Reading a helical surface: which binder side chains suit a DUF3227 domain

Let's begin with the patch of target that the binder covers. It is built almost entirely from helices, with a greasy floor of leucine, isoleucine, methionine and phenylalanine, a few glycines and prolines where there is little side chain to cover, and a rim of arginine, lysine and histidine. The target is the DUF3227 domain-containing protein from a Thermoproteota archaeon. Every structure and every binding effect described here was computed, and none was measured.

Target: MNEQEFHPDPEKLDFFLRQVVRPLGPGLMALMIRHLKKEFKDMNWIQVLLEHPSKFYELLSISLGGDERADLFIKMISAYLLTEFRVYFDAEELIASLRSGSKNYVKKFFMEVLKAMGEIRVVKL

The binder is a small helical protein of 64 residues, and this is where it started.

Starting binder: MLEKIKKIKKFFLSFRLDIVKIIEKEKESADEYDEEFKKFIEFFGEGYYSKKGIKQIEEEIEAL

Predicted starting complex, target first:
Amino acid sequence: MNEQEFHPDPEKLDFFLRQVVRPLGPGLMALMIRHLKKEFKDMNWIQVLLEHPSKFYELLSISLGGDERADLFIKMISAYLLTEFRVYFDAEELIASLRSGSKNYVKKFFMEVLKAMGEIRVVKL
Amino acid sequence: MLEKIKKIKKFFLSFRLDIVKIIEKEKESADEYDEEFKKFIEFFGEGYYSKKGIKQIEEEIEAL
Repeated sequence: MNEQEFHPDPEKLDFFLRQVVRPLGPGLMALMIRHLKKEFKDMNWIQVLLEHPSKFYELLSISLGGDERADLFIKMISAYLLTEFRVYFDAEELIASLRSGSKNYVKKFFMEVLKAMGEIRVVKL
Repeated sequence: MLEKIKKIKKFFLSFRLDIVKIIEKEKESADEYDEEFKKFIEFFGEGYYSKKGIKQIEEEIEAL
């Protein structure tokens, strides 16, 4: 087993991302969780995002009232992460990855978030 | 100057308005299996996820 994949810690990612979305009010996460439970009741929302990115995007769009709102939400998260945590990701590329169901950029996004949280930081020697 | 700040605030309020509208509609279709969603709605008490709460947000947007 020489191929190393970072398995993101769902609890830490959940806590972090809940803090990021807090300015929109508590209703967004309540709606997302409700809709996710209807289809993926054995999976938390981090698992759905990683395993079913296009379905996650669909549910986000439903929860926000349309694709335009979902795209803008992702751009707001991008701006917040850059400003508060110096985390950069291309919001348009993340949107495209989610809409297309590609997992590659979603994993890259999570690695950048975990890096900001210090979970995958390696001490320089 | 102030116009840019008002535009941003309108944008956040419109986001919140859409979410509240969806919850107001969906709370009536919540079945007995949605205990967490029902408890979430009840936590905010009367008015917030209702036509009254929607009107309050709409008035706040109009005031900008």

Most of the starting interface came from the binder's helix 1. F11, F12 and F15 lay against L24, L72 and M76 of the target, and I19, I22 and I23 covered G27, L28, L31 and L64. Helix 2 added F37, F40 and F44 over L31, R34, P26, G27 and A30. Around these sat charged groups: D18 faced the target's R69, E26 and D34 faced R34, and E36 faced K37. In each round, one or two mutations were made to the running best, and the result was compared with it.

Round 1. The mutations were E36R + Y49F. E36, on the binder's helix 2, formed a salt bridge with the target's K37, while Y49, in a loop, only just reached P26 and G27. The predicted effect was strongly negative, so the starting design remained the running best. The model gave no reliable placement for the variant, so we have no new contacts to read. E36R put a positive charge opposite a lysine, and that repulsion is a likely part of the loss, though Y49F can't be cleared of a share.

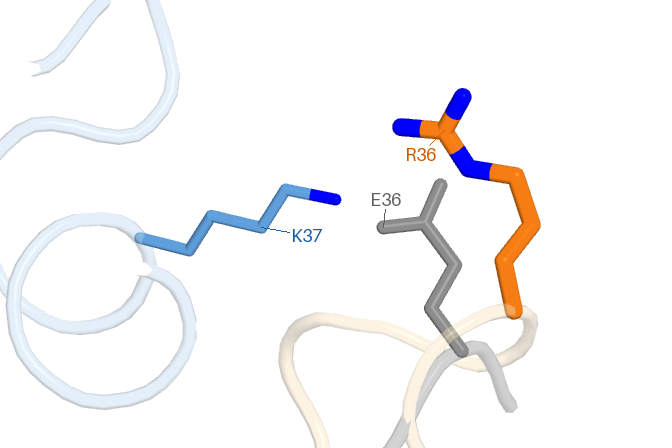
Close-up of E36R laid onto the earlier design's pose, with the old side chain gray, the new one orange and the target's K37 blue. In every panel, a dashed line is a polar contact in that particular model; the text follows the consensus of the predictions, so the two can differ.

Round 2. Next came a single mutation, I23Q. I23 sat on helix 1 and packed against G27 and L31 of the target. The variant was expected to be a weaker binder, and the running best was unchanged. Again the modelled pose was too uncertain to describe. Glutamine is close to isoleucine in size but polar, so the probable cost was burying a polar group against a greasy surface.

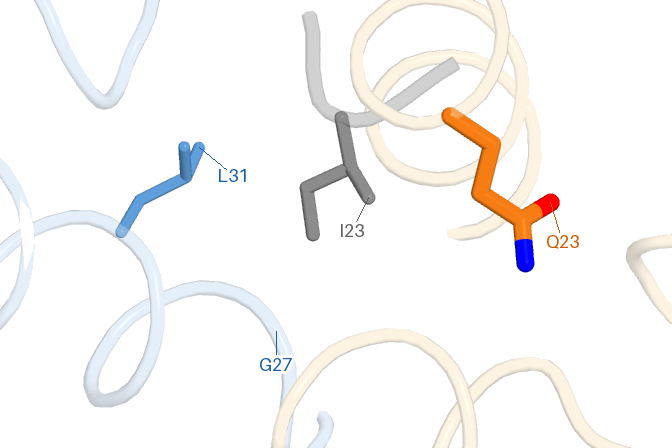
Close-up of I23Q laid onto the earlier design's pose, with the target's G27 and L31 drawn.

Round 3. Here D18S + I23H went in together, both on helix 1. D18 held a salt bridge with the target's R69, and I23 made the same contacts with G27 and L31 as before. Predicted affinity decreased, and neither mutation was carried forward. No dependable pose came back. Histidine, like glutamine, is polar, which probably suits the ground beside L31 poorly. What D18S contributed can't be told from this pair.

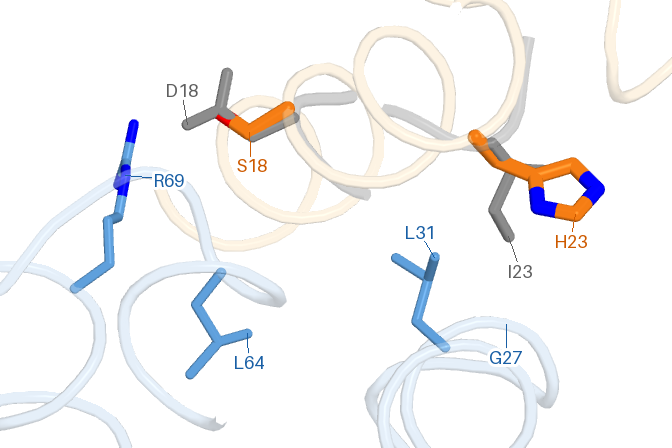
Close-up of I23H and D18S laid onto the earlier design's pose, with the target's G27, L31, L64 and R69 drawn.

Round 4. F40Y changed one residue on helix 2, a phenylalanine resting on P26, G27 and A30 of the target. The change adds a single hydroxyl group to the ring. It was predicted to weaken binding, and F40 stayed. The variant's position could not be modelled with confidence. A reasonable guess is that the added hydroxyl lost water and found no good partner in this nonpolar spot.

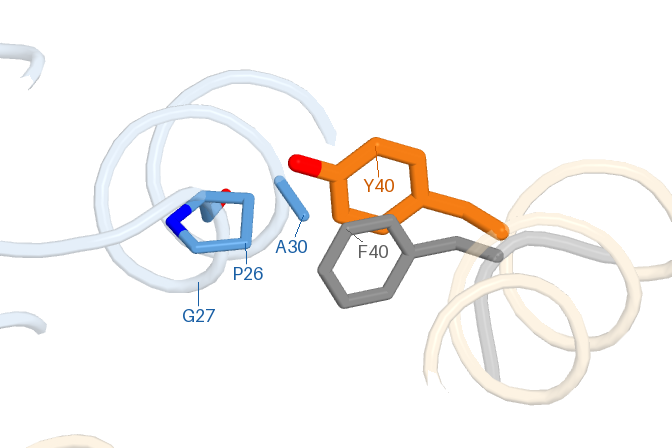
Close-up of F40Y laid onto the earlier design's pose, with the target's P26, G27 and A30 drawn.

Round 5. The pair F11L + F44H touched both helices. F11, on helix 1, packed on L72 and M76, and F44, on helix 2, packed on P26. The predicted effect was close to nil, so the running best kept both phenylalanines. This time there was a pose to inspect. L11 held on to M76 but let go of L72, H44 still lay on P26, and the neighboring F15 lost its contact with L64. Both positions look like the edge of the interface, where a modest loss of packing may cost little, though two opposing effects could also have cancelled.

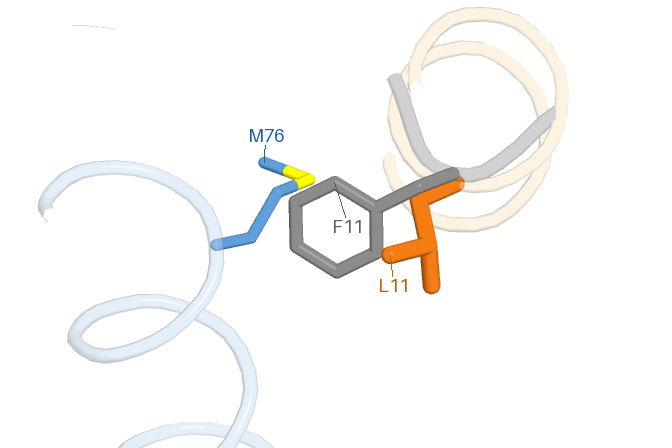
Close-up of F11L, with the old binder laid onto the new pose and the target's M76 drawn.

Round 6. F11 came up again, now as F11I + E26V. F11 touched L72 and M76 as before. E26, further along helix 1, made a salt bridge with the target's R34 and a hydrogen bond to H35. The double variant was expected to be a weaker binder, and it was set aside. Its interface could not be placed reliably. Valine carries no charge, so losing the partner for R34 is the more obvious explanation, but the pair doesn't separate that from F11I.

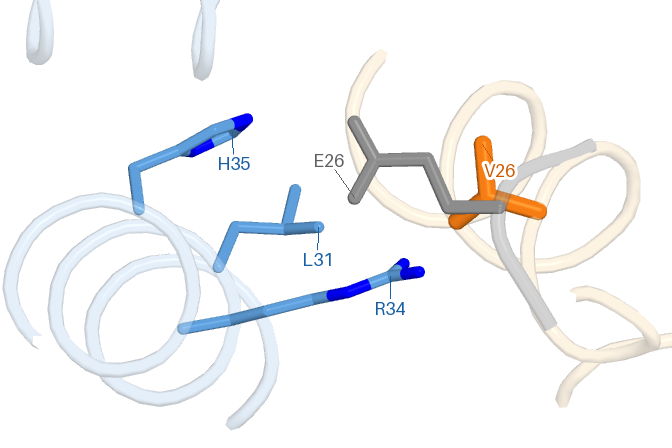
Close-up of E26V, with the target's L31, R34 and H35 drawn.

Round 7. The mutations were F12L + E36I. F12, on helix 1, packed on L24 and M76, and E36, on helix 2, held its salt bridge with K37. Predicted affinity decreased, and the running best stood. With no trustworthy pose, the contacts can't tell us which change mattered. E36I did remove the negative charge facing K37, as E36R had in round 1, and that may account for some of the loss.

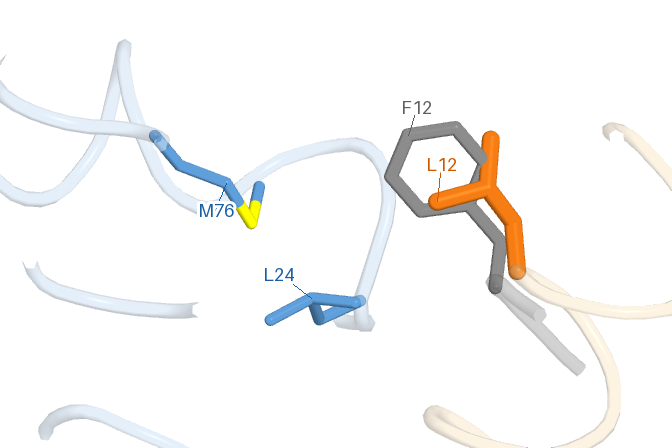
Close-up of F12L, with the target's L24 and M76 drawn.

Round 8. F37Y was a second test of adding a hydroxyl on helix 2. F37 lay across L31 and the R34 side chain of the target. The mutation was expected to hurt, and F37 was retained. The model was unsure where the variant sat. As with F40Y, the likely trouble was a polar group introduced where the ring had been resting on greasy surface.

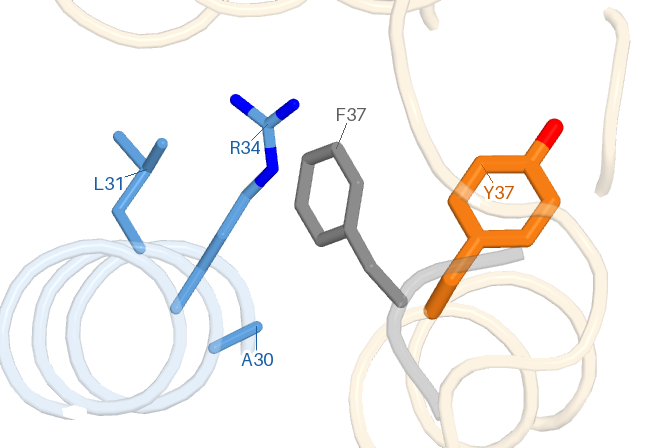
Close-up of F37Y laid onto the earlier design's pose, with the target's A30, L31 and R34 drawn.

Round 9. I22V + Y49R joined a small trim on helix 1 to a large change in the loop. I22 packed on L31 and L64, and Y49 only grazed P26 and G27. The pair was predicted to weaken binding by a wide margin, so neither mutation was kept. No pose was firm enough to interpret. Y49R swapped an aromatic ring for a positive charge on a binder that faces a largely basic rim, which could be the larger problem, but this round alone can't prove it.

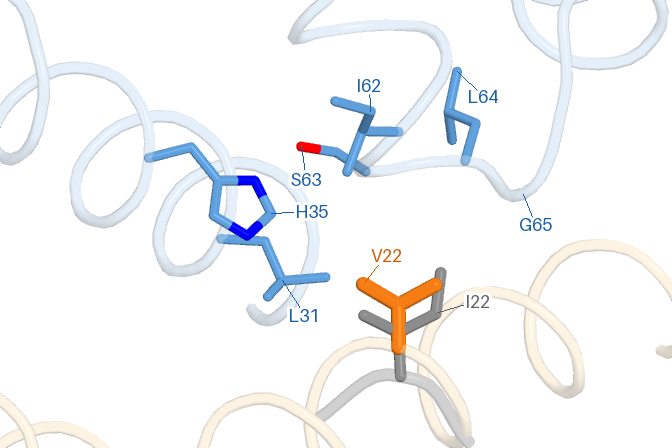
Close-up of I22V laid onto the earlier design's pose, with the target's L31, H35, I62, S63, L64 and G65 drawn.

Round 10. D18A + S29E both fell on helix 1. D18 made the salt bridge with the target's R69, and S29 came only just within reach of R34. The pair was expected to be a much stronger binder, and both mutations were carried forward in a new running best. A18 now packed on R69 without a salt bridge, E29 still only skirted R34, and F11 lost its contact with L72. These contacts don't explain so large a gain. A negative charge at position 29 may be welcome near R34, but the credit belongs to the pair.

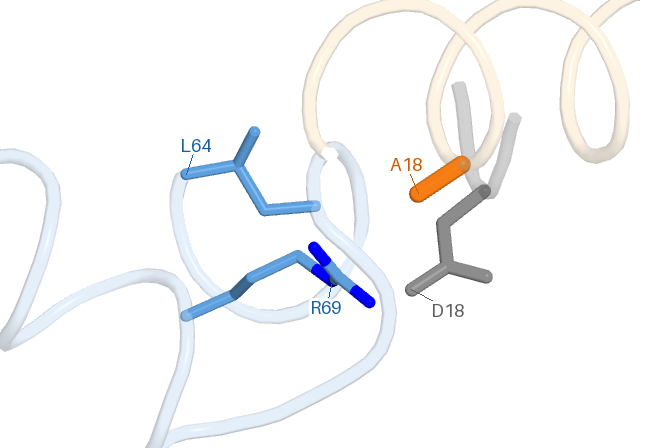
Close-up of D18A, with the target's L64 and R69 drawn.

Round 11. I22V returned, this time alone and on the new background. I22 was still packing on L31 and L64. The predicted effect was positive, and V22 joined the running best. V22 kept L31 and exchanged L64 for S63. S14 now hydrogen bonded to R69, while R16 lost its packing on L24. The smaller, still greasy side chain probably fit this spot a little better. The result also points back to Y49R as the likely culprit in round 9, with the caution that the background had changed.

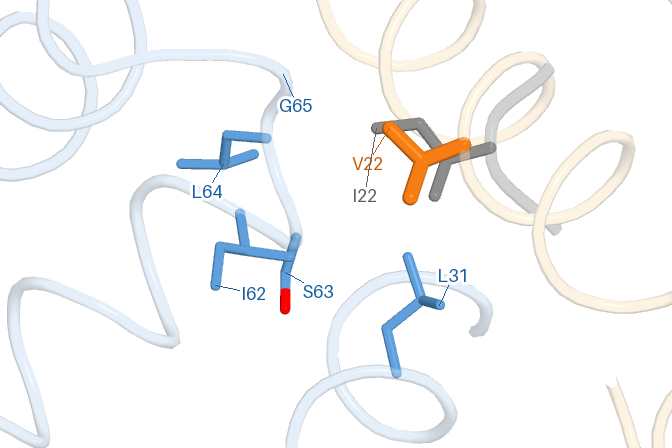
Close-up of I22V, with the target's L31, I62, S63, L64 and G65 drawn.

Round 12. S14K + I19Y were the next mutations on helix 1. S14 made its hydrogen bond to the target's R69, and I19 packed on G27, L28 and L64. The double variant was expected to be a weaker binder, and the running best held. Y19 gained packing on L24 and a hydrogen bond to that residue's backbone, but lost L64. R16 also gained a hydrogen bond to the backbone of L24, while K14 hardly met R69. So extra hydrogen bonds did not rescue the pair. One plausible cost was placing lysine near arginine, two positive charges together.

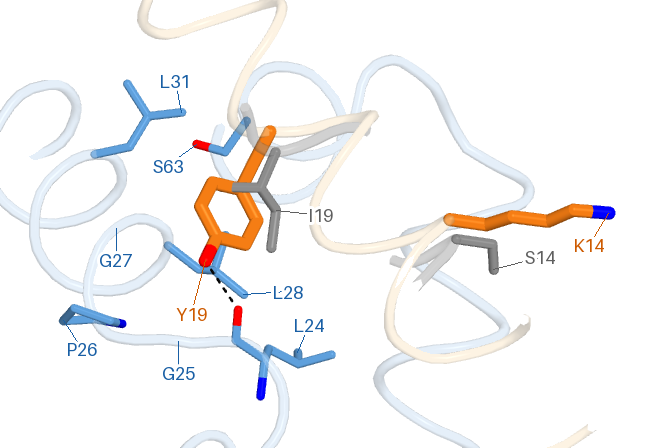
Close-up of I19Y and S14K, with the target's L24, G25, P26, G27, L28, L31 and S63 drawn.

Round 13. E26D kept the charge and shortened the side chain. E26 made the salt bridge with R34 and both packed on and hydrogen bonded to H35. Even this gentle change was predicted to weaken binding, and E26 stayed. D26 preserved the salt bridge with R34, but its contacts with H35 were gone; R16 picked up packing on L24. The shorter acid probably could not serve both target residues at once.

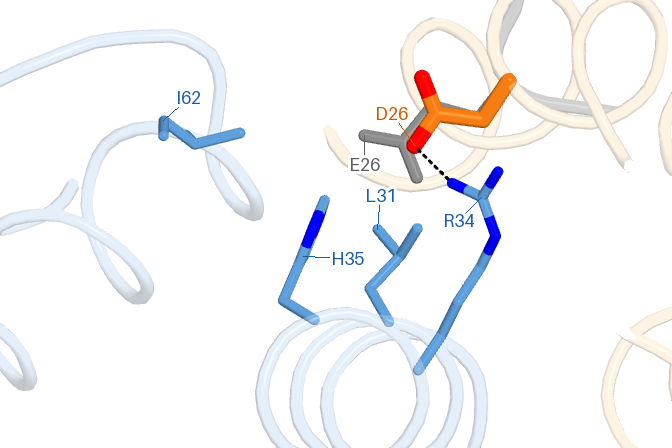
Close-up of E26D, with the target's L31, R34, H35 and I62 drawn.

Round 14. F15Y changed the phenylalanine at the center of the greasy contact, where it packed on L24, L64, R69, L72 and F73. Predicted affinity decreased, and F15 was kept. On paper, the new contacts looked attractive: Y15 hydrogen bonded to the backbone of R69 and F73 and kept most of its packing, though it lost L72. F12 gained M76, and S14 lost its hydrogen bond to R69. The likely lesson is that a hydroxyl's cost in a greasy pocket can outweigh the hydrogen bonds it makes.

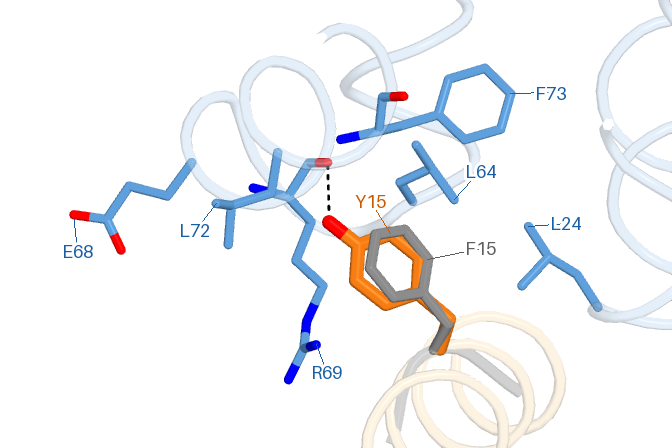
Close-up of F15Y, with the target's L24, L64, E68, R69, L72 and F73 drawn.

Round 15. I19H + F37Y paired a new change on helix 1 with one already seen on helix 2. I19 packed on G27, L28 and L64, and F37 on L31 and R34. The predicted effect was heavily negative, and both original residues remained. The model offered no clear pose. F37Y had looked unfavorable by itself in round 8, and a polar histidine among leucines probably added to the damage.

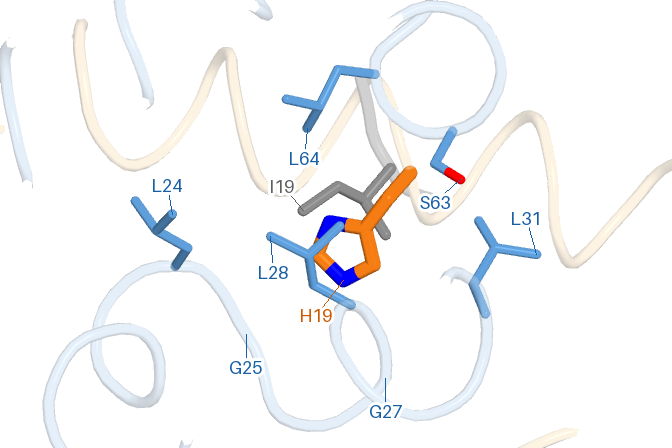
Close-up of I19H, with the target's L24, G25, G27, L28, L31, S63 and L64 drawn.

Round 16. F15L gave position 15 a smaller side chain with no ring and no polar group. F15 still had its broad packing on L24, L64, R69, L72 and F73. Binding was predicted to be about the same, so the running best was left alone. L15 touched only L24 and R69, while F12 gained M76 and R16 gained L24. S14 again lost its hydrogen bond to R69. The neighbors' gains may have made up for the smaller side chain, and it seems position 15 doesn't need an aromatic ring.

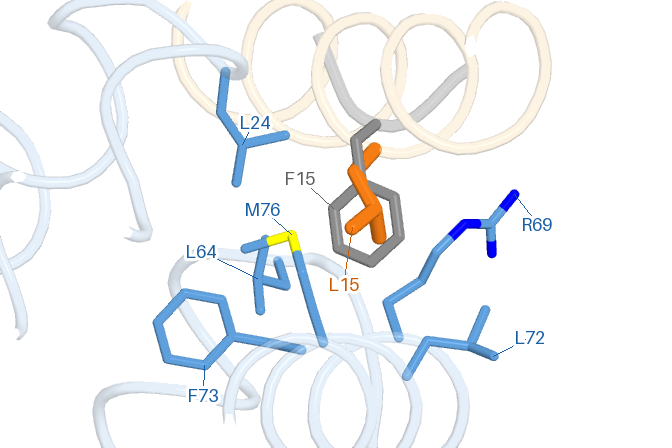
Close-up of F15L, with the target's L24, L64, R69, L72, F73 and M76 drawn.

Round 17. R16L + D34Y removed two charged residues. R16, on helix 1, hydrogen bonded to the backbone of P23. D34, in the loop, packed on R34 and formed salt bridges with R34 and K38. The variant was expected to be a far weaker binder, and neither mutation was adopted. Its pose was not dependable. Losing the negative charge that answered R34 and K38 is a sensible suspect, but the loss of R16 could matter as much.

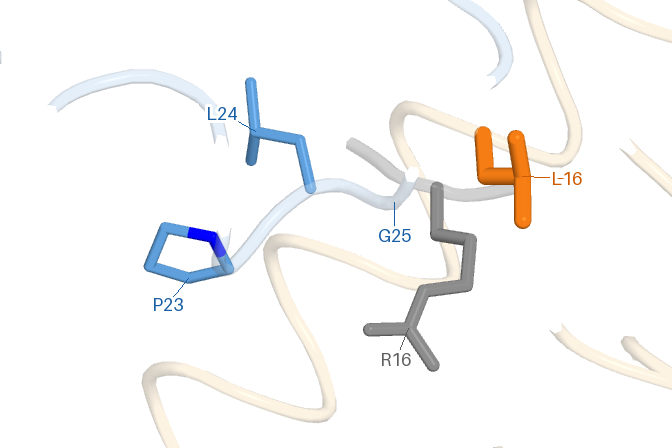
Close-up of R16L laid onto the earlier design's pose, with the target's P23, L24 and G25 drawn.

Round 18. F12I + F15M replaced two rings on helix 1 with greasy side chains that have none. F12 packed on P23 and L24, and F15 on L24, L64, R69, L72 and F73. The pair was predicted to strengthen binding, and both mutations entered the running best. I12 and M15 touched the same target residues as the phenylalanines had, and S14 lost its hydrogen bond to R69. The contacts therefore don't show where the gain came from. Flexible, greasy methionine may simply fit the groove well, but the two changes share the credit.

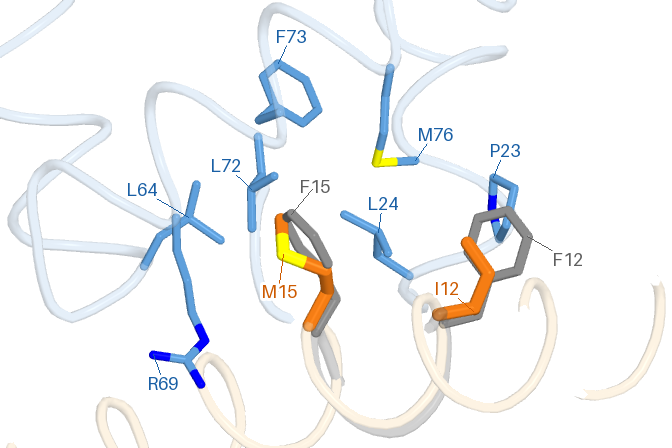
Close-up of F15M and F12I, with the target's P23, L24, L64, R69, L72, F73 and M76 drawn.

That last running best was the overall best. It carried F12I, F15M, D18A, I22V and S29E, and was predicted to bind far more strongly than the starting design.

Final binder: MLEKIKKIKKFILSMRLAIVKVIEKEKEEADEYDEEFKKFIEFFGEGYYSKKGIKQIEEEIEAL

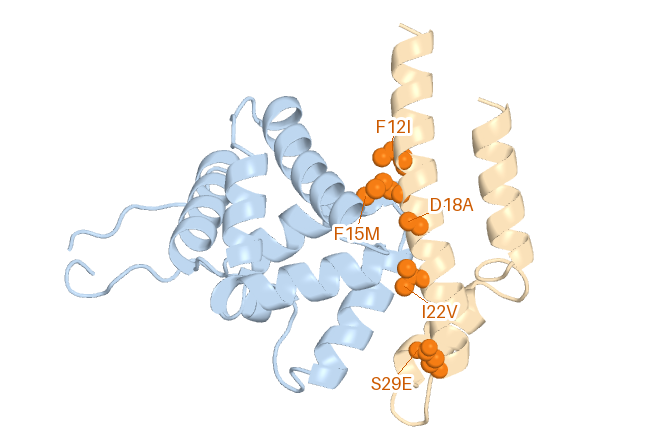
The whole final complex, with the target pale blue, the binder pale orange and the side chains that differ from the start shown as orange spheres.

So what does this target want from a binder? The predictions favor a greasy stripe along helix 1. At position 15, which meets L24, L64, R69, L72 and F73, they favor a nonpolar side chain: leucine held level, methionine did well alongside F12I, and tyrosine lost ground despite new hydrogen bonds. Position 22 favors a small greasy residue, with valine ahead of isoleucine. Position 23 favors isoleucine over the polar side chains tried, and position 19 probably does too, though its mutations always came with others. On helix 2, positions 37 and 40 favor phenylalanine without a hydroxyl.

Around that stripe, the target's basic rim favors well-placed acids. E26 is the clearest case, because even aspartate was predicted to be worse. E36 against K37, and D34 against R34 and K38, look worth keeping, as does R16 at the backbone of P23, but those positions were only changed in pairs. Not every salt bridge earns its place: D18 gave up its bond to R69 in a pair that was expected to help greatly. Nor did the S14 hydrogen bond to R69 track the outcome, since it vanished in weaker, equal and stronger variants alike.

What the predictions advise against is polar groups on the greasy floor and, more tentatively, added positive charge near the target's arginines and lysines. Above all, a longer list of contacts did not guarantee a better predicted binder.